# Side-chain swaps in a nanobody against a cupin protein

The target is a cupin domain-containing protein from Alteromonadales.

Target sequence: MLKKQNLFGQIPADLTVEVFDILYQKHGVTIERIVSNGQSSPEQGWYQQSHDEWVIVLQGSASLGFETEDDVQLAAGEHILIPSMMKHKVVTTSSNPPTIWLAVHVNNPAGCCADNADGTAL

Starting nanobody, numbered sequentially rather than by an antibody scheme: QVQLQESGGGLVQAGGSLRLSCAASGTDISYYDMGWYRQAPGKQREWVAGISTDGITTYADFVKGRFTISRDNAKNTVFLQMNSLKPEDTAVYYCNRATMFSSGGGLPWGKGTQVTVSS

In silico complex, binder last:
């Protein structure tokens, strides 16, 4: 049965820790909503992953830090692709209003091909 | 129902070793970077080690080469080999996802497994 949902709906009242909701997880792809309320990554250290992550801020604001690039500010509606192996972290998230993120993880990044025939359907 | 079940803890003398396991059900952890966390009484839960979907490992500074994280995606399980244990390693140990979102986790927390290191 088809079920419509709203990414701005059902925001938990308790945001002392970030809240994750899996929306889709198949074929090496995870789509999830994250709600942050002023939380940020540990001040030291970087996160690094071997797959692409695309993120958008839907509400509030956030900033992302990168090891070799300037910080990126994201307002509502703004999005970025974090490429595989790029070191990154969350520097800030807004807390009034809370930050609503949508993240897409591609665990099996598309292969590079000289003759890329990605039209193969499954 | 997603569940994480930690095991392998116990009482050990300083300098000893333990191997922790985290068995997941209701979710396929091959989609996730995974981590181990620990919580001593009266303290906040803290990150210990992480492992990416393809096996890249990272460790908190206090580990100093004493612990090794690993995963077996076919068994839907994450492990923590703990060597040269110290009394300050005494805590309940938990597994969960490792993500750039600072809370860590995102899966329901398990009950954890108690590690007690006697001097």
């Amino acid at each position: 049965m088809l079920k419509k949902q709203n990414l701005f709906g059902q925001i938990p009242a308790d945001l002392t820790v970030e809240v994750f909701d899996i929306l889709y997880q198949k074929h090496g792809v995870t789509i999830e909503r994250i709600v942050s309320n002023g939380q940020s990554s540990p001040e030291q250290g970087w996160y690094q992953q071997s797959h692409d992550e695309w993120v958008i801020v839907l509400q509030g604001s956030a900033s992302l830090g990168f090891e070799t690039e300037d910080d990126v500010q994201l307002a509502a509606g703004e999005h970025i692709l974090i490429p595989s192996m790029m070191k990154h972290k969350v520097v800030t998230t807004s807390s009034n209003p809370p930050t609503i993120w949508l993240a897409v993880h591609v665990n099996n990044p598309a292969g590079c091909c000289a003759d890329n025939a990605d039209g193969t359907a499954l | 129902q997603v569940q994480l079940q930690e095991s392998g803890g116990g009482l050990v003398q300083a300098g000893g070793s333990l191997r922790l396991s985290c068995a997941a059900s209701g979710t396929d952890i091959s989609y996730y970077d995974m981590g181990w966390y620990r919580q001593a009484p009266g303290k906040q839960r803290e990150w210990v080690a992480g492992i990416s979907t393809d096996g890249i490992t990272t460790y908190a500074d206090f580990v100093k080469g004493r612990f090794t994280i690993s995963r077996d995606n076919a068994k839907n399980t994450v492990f923590l080999q703990m060597n040269s244990l110290k009394p300050e390693d005494t805590a309940v140990y938990y597994c969960n996802r490792a993500t750039m979102f600072s809370s860590g986790g995102g899966l329901p927390w398990g009950k954890g497994t108690q590690v007690t290191v006697s001097s």

All structures and binding effects here are computed, not measured, and may be mistaken.

## CDR3 and binder position 54

Binder Asp54, in CDR2, hydrogen-bonds to target Ser50, while Ala98, in CDR3, has no lasting contact. Does Asp54Asn/Ala98Phe improve binding? Yes, the prediction is better, and this variant becomes the current lead. Asn54 keeps the bond without the charge, and Phe98 rests against target Tyr47. Either the neutral amide or the added contact could be responsible.

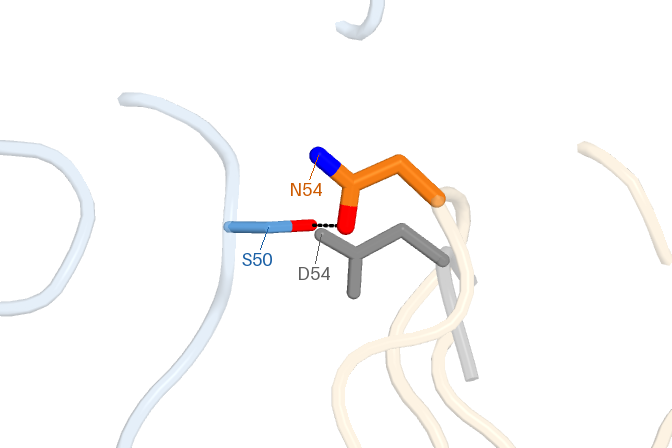
Asp54Asn beside target Ser50, with the old side chain gray, the new one orange and target residues blue. Throughout, dashed lines are the polar contacts of just the one model drawn; a bond that most other predictions lack is treated as absent in the text.

Binder Asn54 bonds to target Ser50, and the backbone of CDR3's Ser102 to target Glu18. Does Asn54Asp/Ser102Val affect binding? It seems to: predicted binding weakens, so the lead stays. Both bonds survive, and Val102 adds packing against target Gln39 and Ser40. The contacts do not explain the loss, though restoring the charge at 54 may matter.

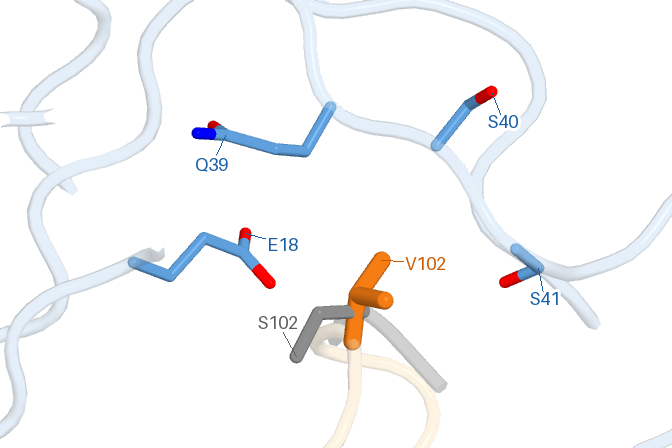
Ser102Val with target Glu18, Gln39, Ser40 and Ser41.

Binder Ser102 holds target Glu18 through its backbone, and Ser103 has no regular partner. Is Ser102Gly/Ser103Asn likely to be harmful? No, it is predicted to be neutral, and is not kept. Gly102 makes the same bond and Asn103 finds no partner, while binder Thr53 loses its packing on target Asn107. A backbone bond needs no side chain, which may be why glycine is tolerated.

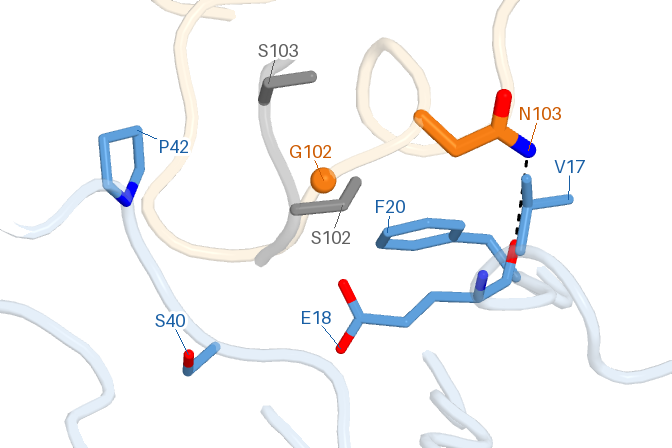
Ser102Gly/Ser103Asn near target Val17, Glu18 and Ser40.

Binder Phe98 lies against target Tyr47, and Ser103 remains unengaged. Does Phe98Glu/Ser103Gly give tighter, looser or the same binding? About the same, as modelled, so the lead stands. Glu98 still packs on Tyr47 and adds a backbone hydrogen bond to it, while Gly103 only grazes target Glu18. Binder Thr99 gains target Phe20, and Tyr31 loses a bond to the backbone of target Gly28. Position 98 apparently need not be aromatic.

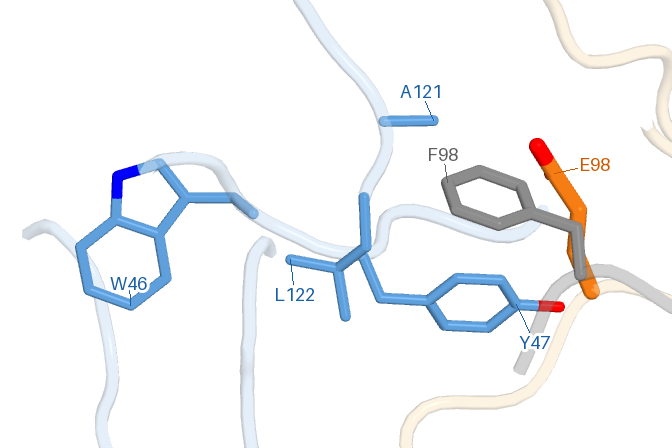
Phe98Glu beside target Trp46 and Tyr47.

Next to Phe98 on target Tyr47, CDR3 places Phe101 among target Phe20, Ile34, Val90 and Trp101. Does Phe98Ile/Phe101Met improve binding? No, predicted binding is worse, and the variant is dropped. Both new residues keep their predecessors' partners, and binder Tyr31 again loses its bond to target Gly28. Flexible methionine may fill this hydrophobic pocket less well than a flat ring, but Ile98 could also contribute.

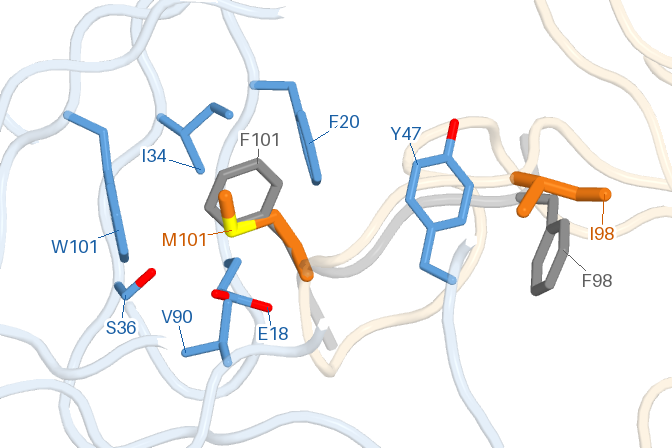
Phe98Ile/Phe101Met with target Tyr47, Phe20, Ile34, Val90 and Trp101.

## CDR2 and the surface around target Ser50

In CDR2, Ser52 hydrogen-bonds to target Ser50, and Thr53 both bonds to and packs against target Asn107. Does Ser52Asp/Thr53Leu affect binding? It seems to: predicted binding improves, making this the current lead. Asp52 bonds to the side chain and backbone of Ser50 and touches target Gln49. Leu53 gives up the hydrogen bond but spans target His51 and Asn107, and binder Asn54 now bonds to Asn107. This fuller network plausibly outweighs two lost contacts, binder Tyr31 with target Gly28 and binder Ile56 with target Met85.

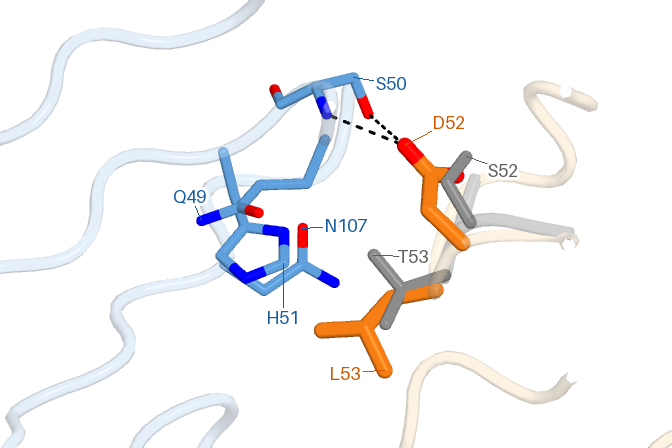
Ser52Asp/Thr53Leu with target Gln49, Ser50, His51 and Asn107.

Tyr31, in CDR1, covers target Gln25 and Lys26, while binder Asn54 bridges target Ser50 and Asn107. Is Tyr31Gln/Asn54Gln likely to be harmful? Yes, the prediction worsens, and neither swap is kept. Gln31 contacts only Gln25, and Gln54 shifts to target Asn108. Binder Tyr32 also loses its bond to Gln25, although Ser103 gains bonds to target Glu18. The longer amide may overshoot the bridging site, and the missing ring may cost packing.

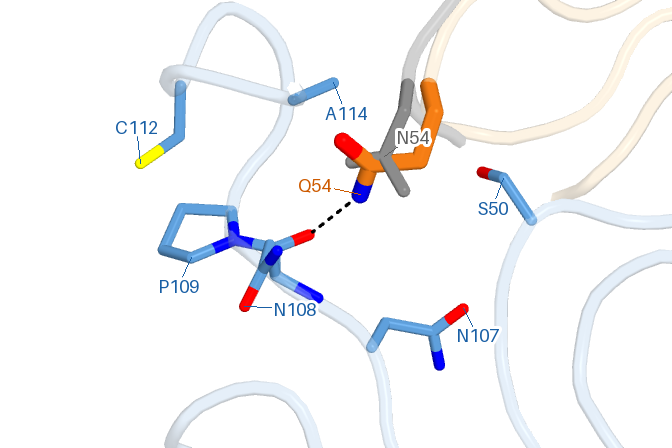
Asn54Gln near target Ser50, Asn107 and Asn108.

The lead's Asn54 bonds to target Ser50 and Asn107, and its Ser103 has no consistent contact. Is binding tighter, looser or the same with Asn54Asp/Ser103Thr? Looser, by prediction, so the lead is unchanged. Asp54 holds Ser50 but not Asn107, while Thr103 packs on target Val17 and Glu18. An amide can both donate and accept hydrogen bonds, whereas a carboxylate only accepts, which may explain the broken bridge.

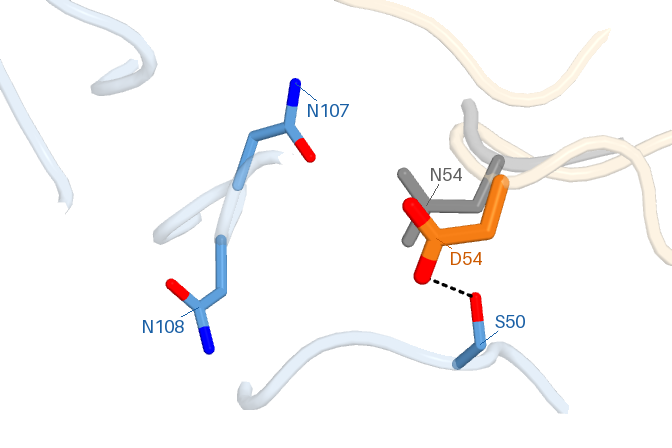
Asn54Asp with target Ser50, Asn107 and Asn108.

Binder Asn54 links target Ser50 and Asn107, and Gly106, in CDR3, just brushes target Phe20. Does Asn54Leu/Gly106Tyr improve binding? No, it is predicted to weaken it, and is set aside. Leu54 leans on Ser50 but has no polar group to make either bond. Tyr106 adds packing on target Phe20 and Ile22, which may be too little to compensate or may carry a cost of its own.

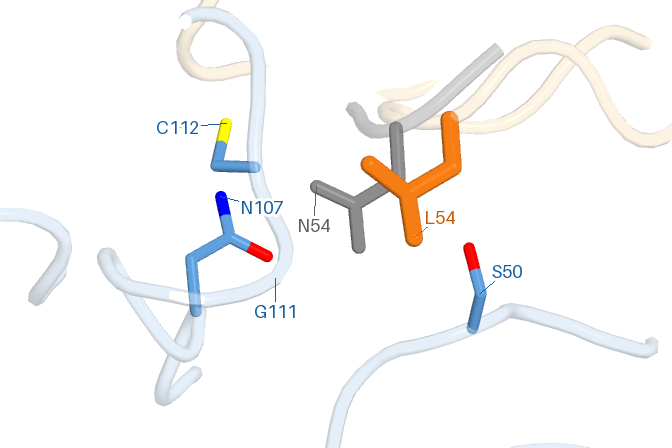
Asn54Leu near target Ser50 and Asn107.

Binder Leu53 rests on target His51 and Asn107, beside Asn54 with its bonds to target Ser50 and Asn107. Does Leu53Ile/Asn54Asp affect binding? It seems to: modelled binding weakens, and the lead stays. Ile53 no longer reaches His51, and Asp54 again bonds only to Ser50. Binder Phe101 also slips off target Glu18. Isoleucine branches closer to the backbone, so shape at 53 may matter alongside the amide at 54.

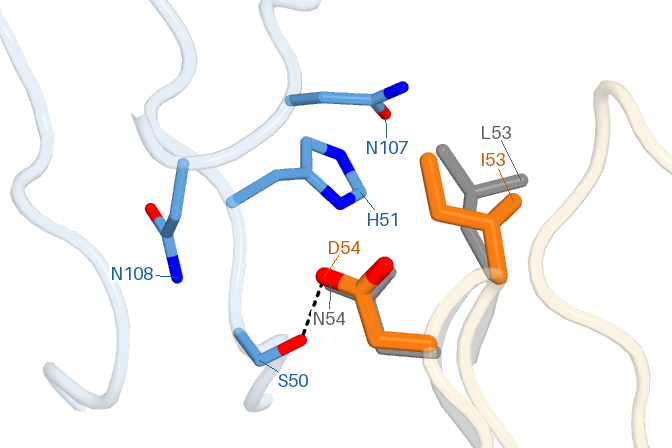
Leu53Ile/Asn54Asp with target Ser50, His51 and Asn107.

## CDR3, CDR1 and the target's strands

Binder Phe101 packs among target Glu18, Phe20, Ile34, Val90 and Trp101, and Ser102 bonds to Glu18 through backbone and side chain. Is Phe101Thr/Ser102Asp likely to be harmful? Yes, predicted binding is far worse, and the variant is discarded. The nanobody adopts a different pose, in which neither new residue keeps a stable contact. Threonine is probably too small and polar for the pocket, and aspartate may be repelled by Glu18.

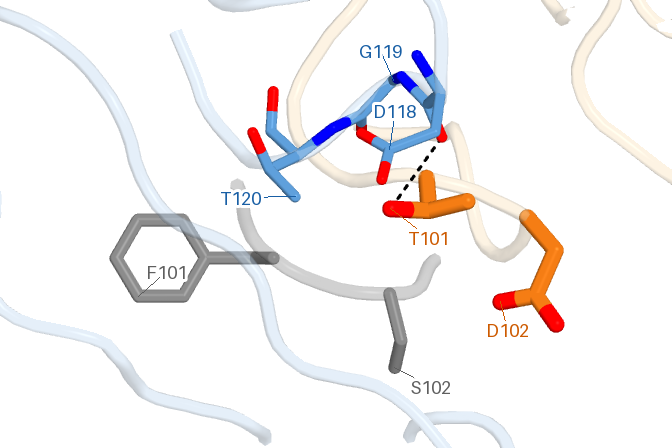
Phe101Thr/Ser102Asp near target Asp118, Gly119 and Thr120, with the previous binder laid onto the variant's pose.

Asp33, in CDR1, only skims target Gln49 and His51, as CDR3's Gly105 does target Phe20. What is the verdict on Asp33Leu/Gly105Met: tighter, looser or the same? Tighter, as computed, and this becomes the current lead. Leu33 packs against Gln49, while Met105 still hardly meets Phe20. Binder Arg97 and Thr99 now pack on Phe20, and Ser103 gains a backbone bond to target Glu18 as Ser102 loses its side-chain bond there. Replacing a poorly paired charge may help, as may a better-seated CDR3.

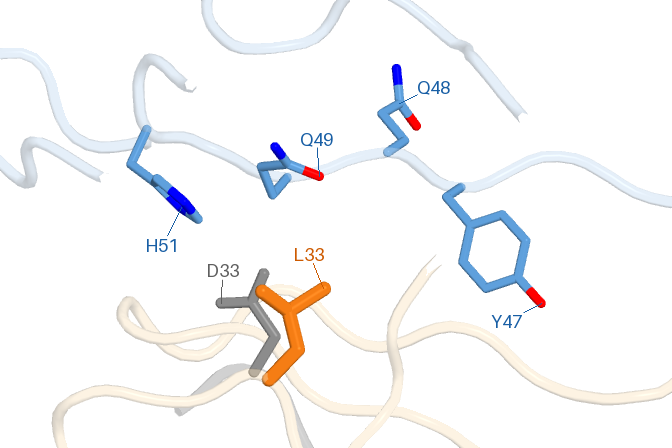
Asp33Leu with target Tyr47, Gln48, Gln49 and His51.

Binder Thr99 touches target Phe20, and Ser103 now packs on target Val17, Glu18 and Gln39, with several hydrogen bonds to Glu18. Does Thr99Ile/Ser103Thr improve binding? No, the prediction is far worse, so the lead holds. Ile99 stays on Phe20, but Thr103 retains only Val17. Binder Arg97 loses Phe20, and Met100 loses target Leu64. The extra bulk at either position may push the loop out of its close fit.

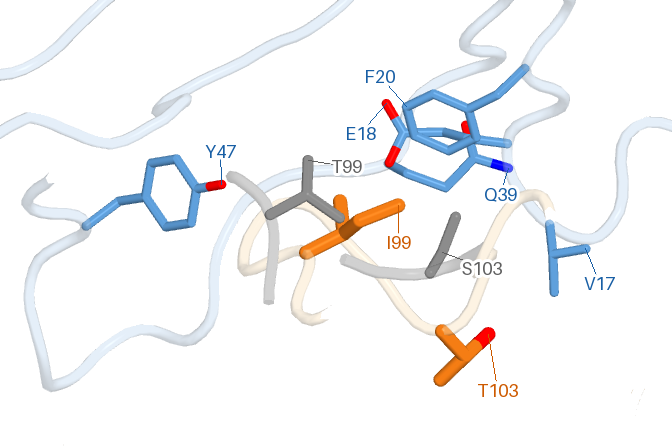
Thr99Ile/Ser103Thr with target Val17, Glu18, Phe20 and Gln39.

Binder Tyr31 lies across target Gln25, Lys26, Gly28 and Val29 and bonds to the backbone of target His27, while Asn54 bridges target Ser50 and Asn107. Does Tyr31Ser/Asn54Leu affect binding? It seems to: predicted binding weakens greatly, and the swaps are dropped. Ser31 reaches only Gln25, Leu54 merely packs on target Asn108, and binder Tyr32 loses its bond to Gln25. Weakening the hold of two loops at once probably accounts for the large loss.

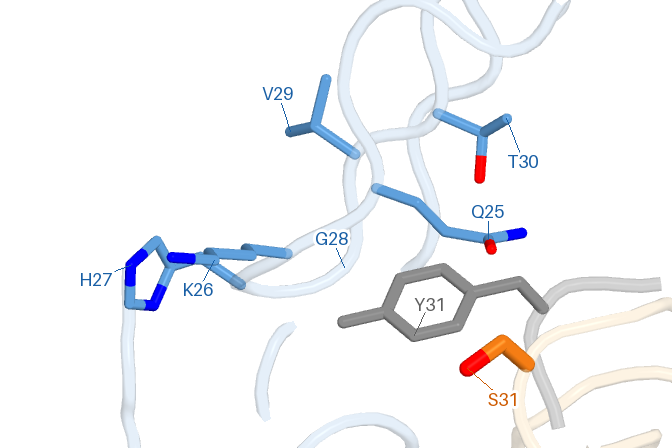
Tyr31Ser beside the target stretch from Gln25 to Thr30.

Arg97, in CDR3, forms a salt bridge with target Glu32 and packs on target Phe20, which also lines the pocket around binder Phe101. Is Arg97Tyr/Phe101Ile likely to be harmful? Yes, it is predicted to be very harmful, and is not kept. No reliable binding pose emerges, so new contacts cannot be read. Tyrosine cannot supply the positive charge, and isoleucine may underfill the pocket, but their effects are not separable here.

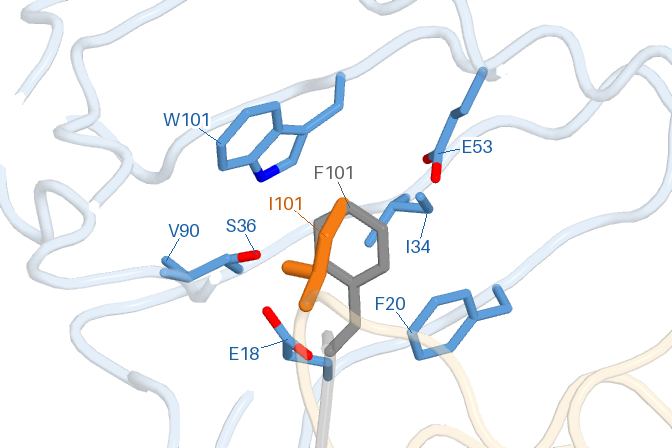
Phe101Ile with target Phe20, Ile34, Val90 and Trp101.

Binder Tyr31 covers the target turn from Gln25 to Val29, and Ser103 makes several bonds to target Glu18. Does Tyr31Ile/Ser103Asp leave binding tighter, looser or the same? Much looser, in the prediction, and the lead remains. Ile31 touches only Gln25, and binder Tyr32 loses its bond there. Asp103 still packs on target Val17 and Gln39 but keeps just its backbone bond to Glu18. Isoleucine seems too short for the turn, and the two neighbouring acids may repel.

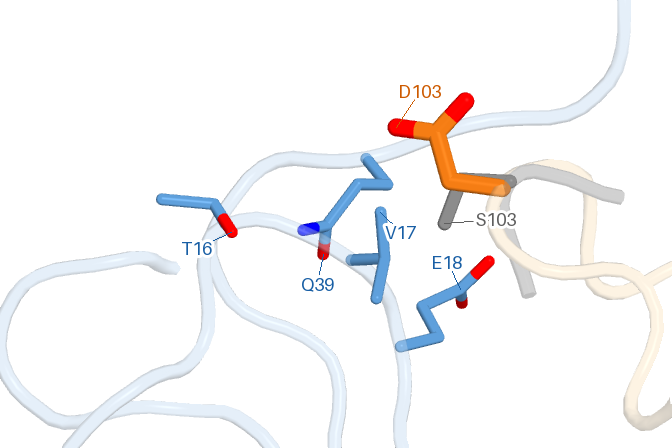
Ser103Asp with target Val17, Glu18 and Gln39.

Binder Phe101 occupies the pocket by target Phe20 and Trp101, while Gly106 lightly touches Phe20. Does Phe101Ile/Gly106Ser improve binding? No, predicted binding is far worse, and the variant is dropped. Again the complex has no dependable pose. Since binder Arg97 is intact this time, suspicion falls on the shared Ile101, although losing glycine's flexibility could also disturb CDR3.

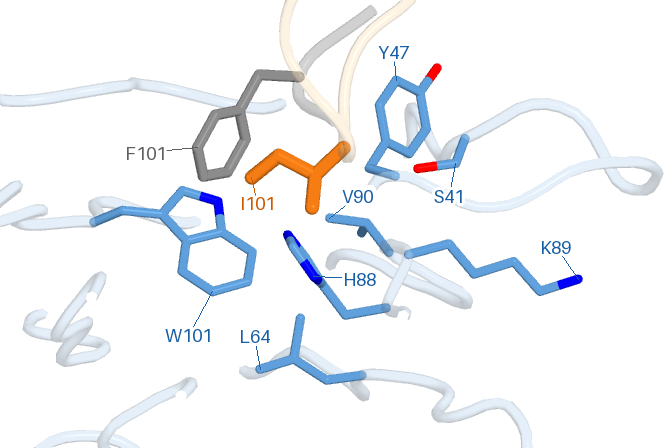
Phe101Ile near target Tyr47, Val90 and Trp101, with the variant laid onto the earlier design's pose.

Met100, in CDR3, packs among target Tyr47, Leu64, His88 and Val90 and bonds through its backbone to target Ser41. Binder Ser102 makes its backbone bond to target Glu18. Does Met100Leu/Ser102Glu affect binding? It seems to: modelled binding falls sharply, so the lead stays. Leu100 keeps its other partners but misses Leu64, and Glu102 leaves Glu18 for target Pro42. Binder Phe101 loses target Ile34 and Ser103 its backbone bond to Glu18, despite a few gains elsewhere. Leucine's shorter reach and repulsion between the glutamates are both plausible causes.

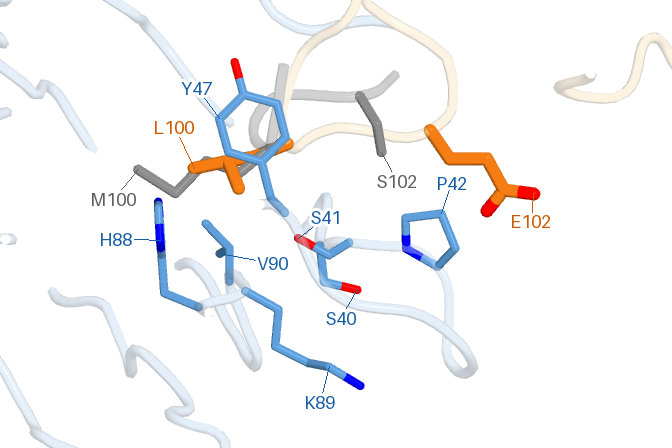
Met100Leu/Ser102Glu with target Ser41, Pro42, Tyr47, His88 and Val90.

## The whole interface

The best design carries Asp33Leu/Ser52Asp/Thr53Leu/Asp54Asn/Ala98Phe/Gly105Met. It is predicted to bind far better than the starting nanobody, with a confidently modelled interface.

Final sequence: QVQLQESGGGLVQAGGSLRLSCAASGTDISYYLMGWYRQAPGKQREWVAGIDLNGITTYADFVKGRFTISRDNAKNTVFLQMNSLKPEDTAVYYCNRFTMFSSGMGLPWGKGTQVTVSS

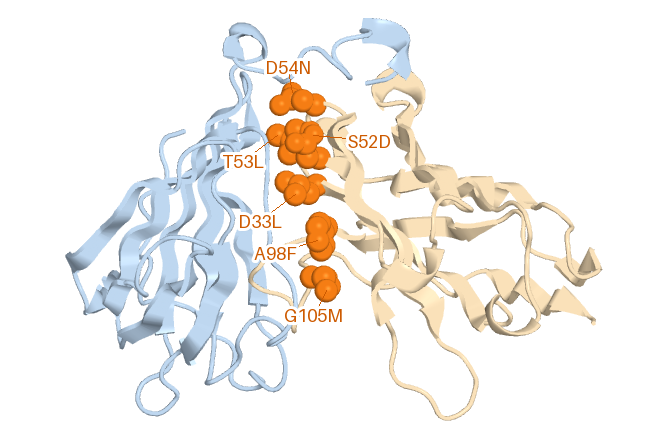
The final complex, with the target pale blue, the binder pale orange and side chains that differ from the start as orange spheres.

Because the swaps came in pairs, preferences at single positions are inferences. In CDR3, the predictions favor aromatic Phe101 in the pocket of target Phe20, Ile34, Val90 and Trp101, long Met100 reaching target Leu64, and positive Arg97 facing target Glu32. Small, uncharged residues suit binder positions 102 and 103 beside target Glu18, while 98 can meet target Tyr47 with more than one kind of side chain.

In CDR2, they favor Asp52 bonding to target Ser50, Leu53 against target Asn107, and the short amide of Asn54 bridging the two. In CDR1, they favor Tyr31's ring across the target's Gln25 to Val29 turn, Tyr32 bonding to Gln25, and Leu33 on target Gln49.

The predictions argue against non-aromatic residues at binder positions 31 and 101, acids at 102 or 103 in a loop that sits on Glu18, and a charged, longer or hydrophobic replacement for Asn54.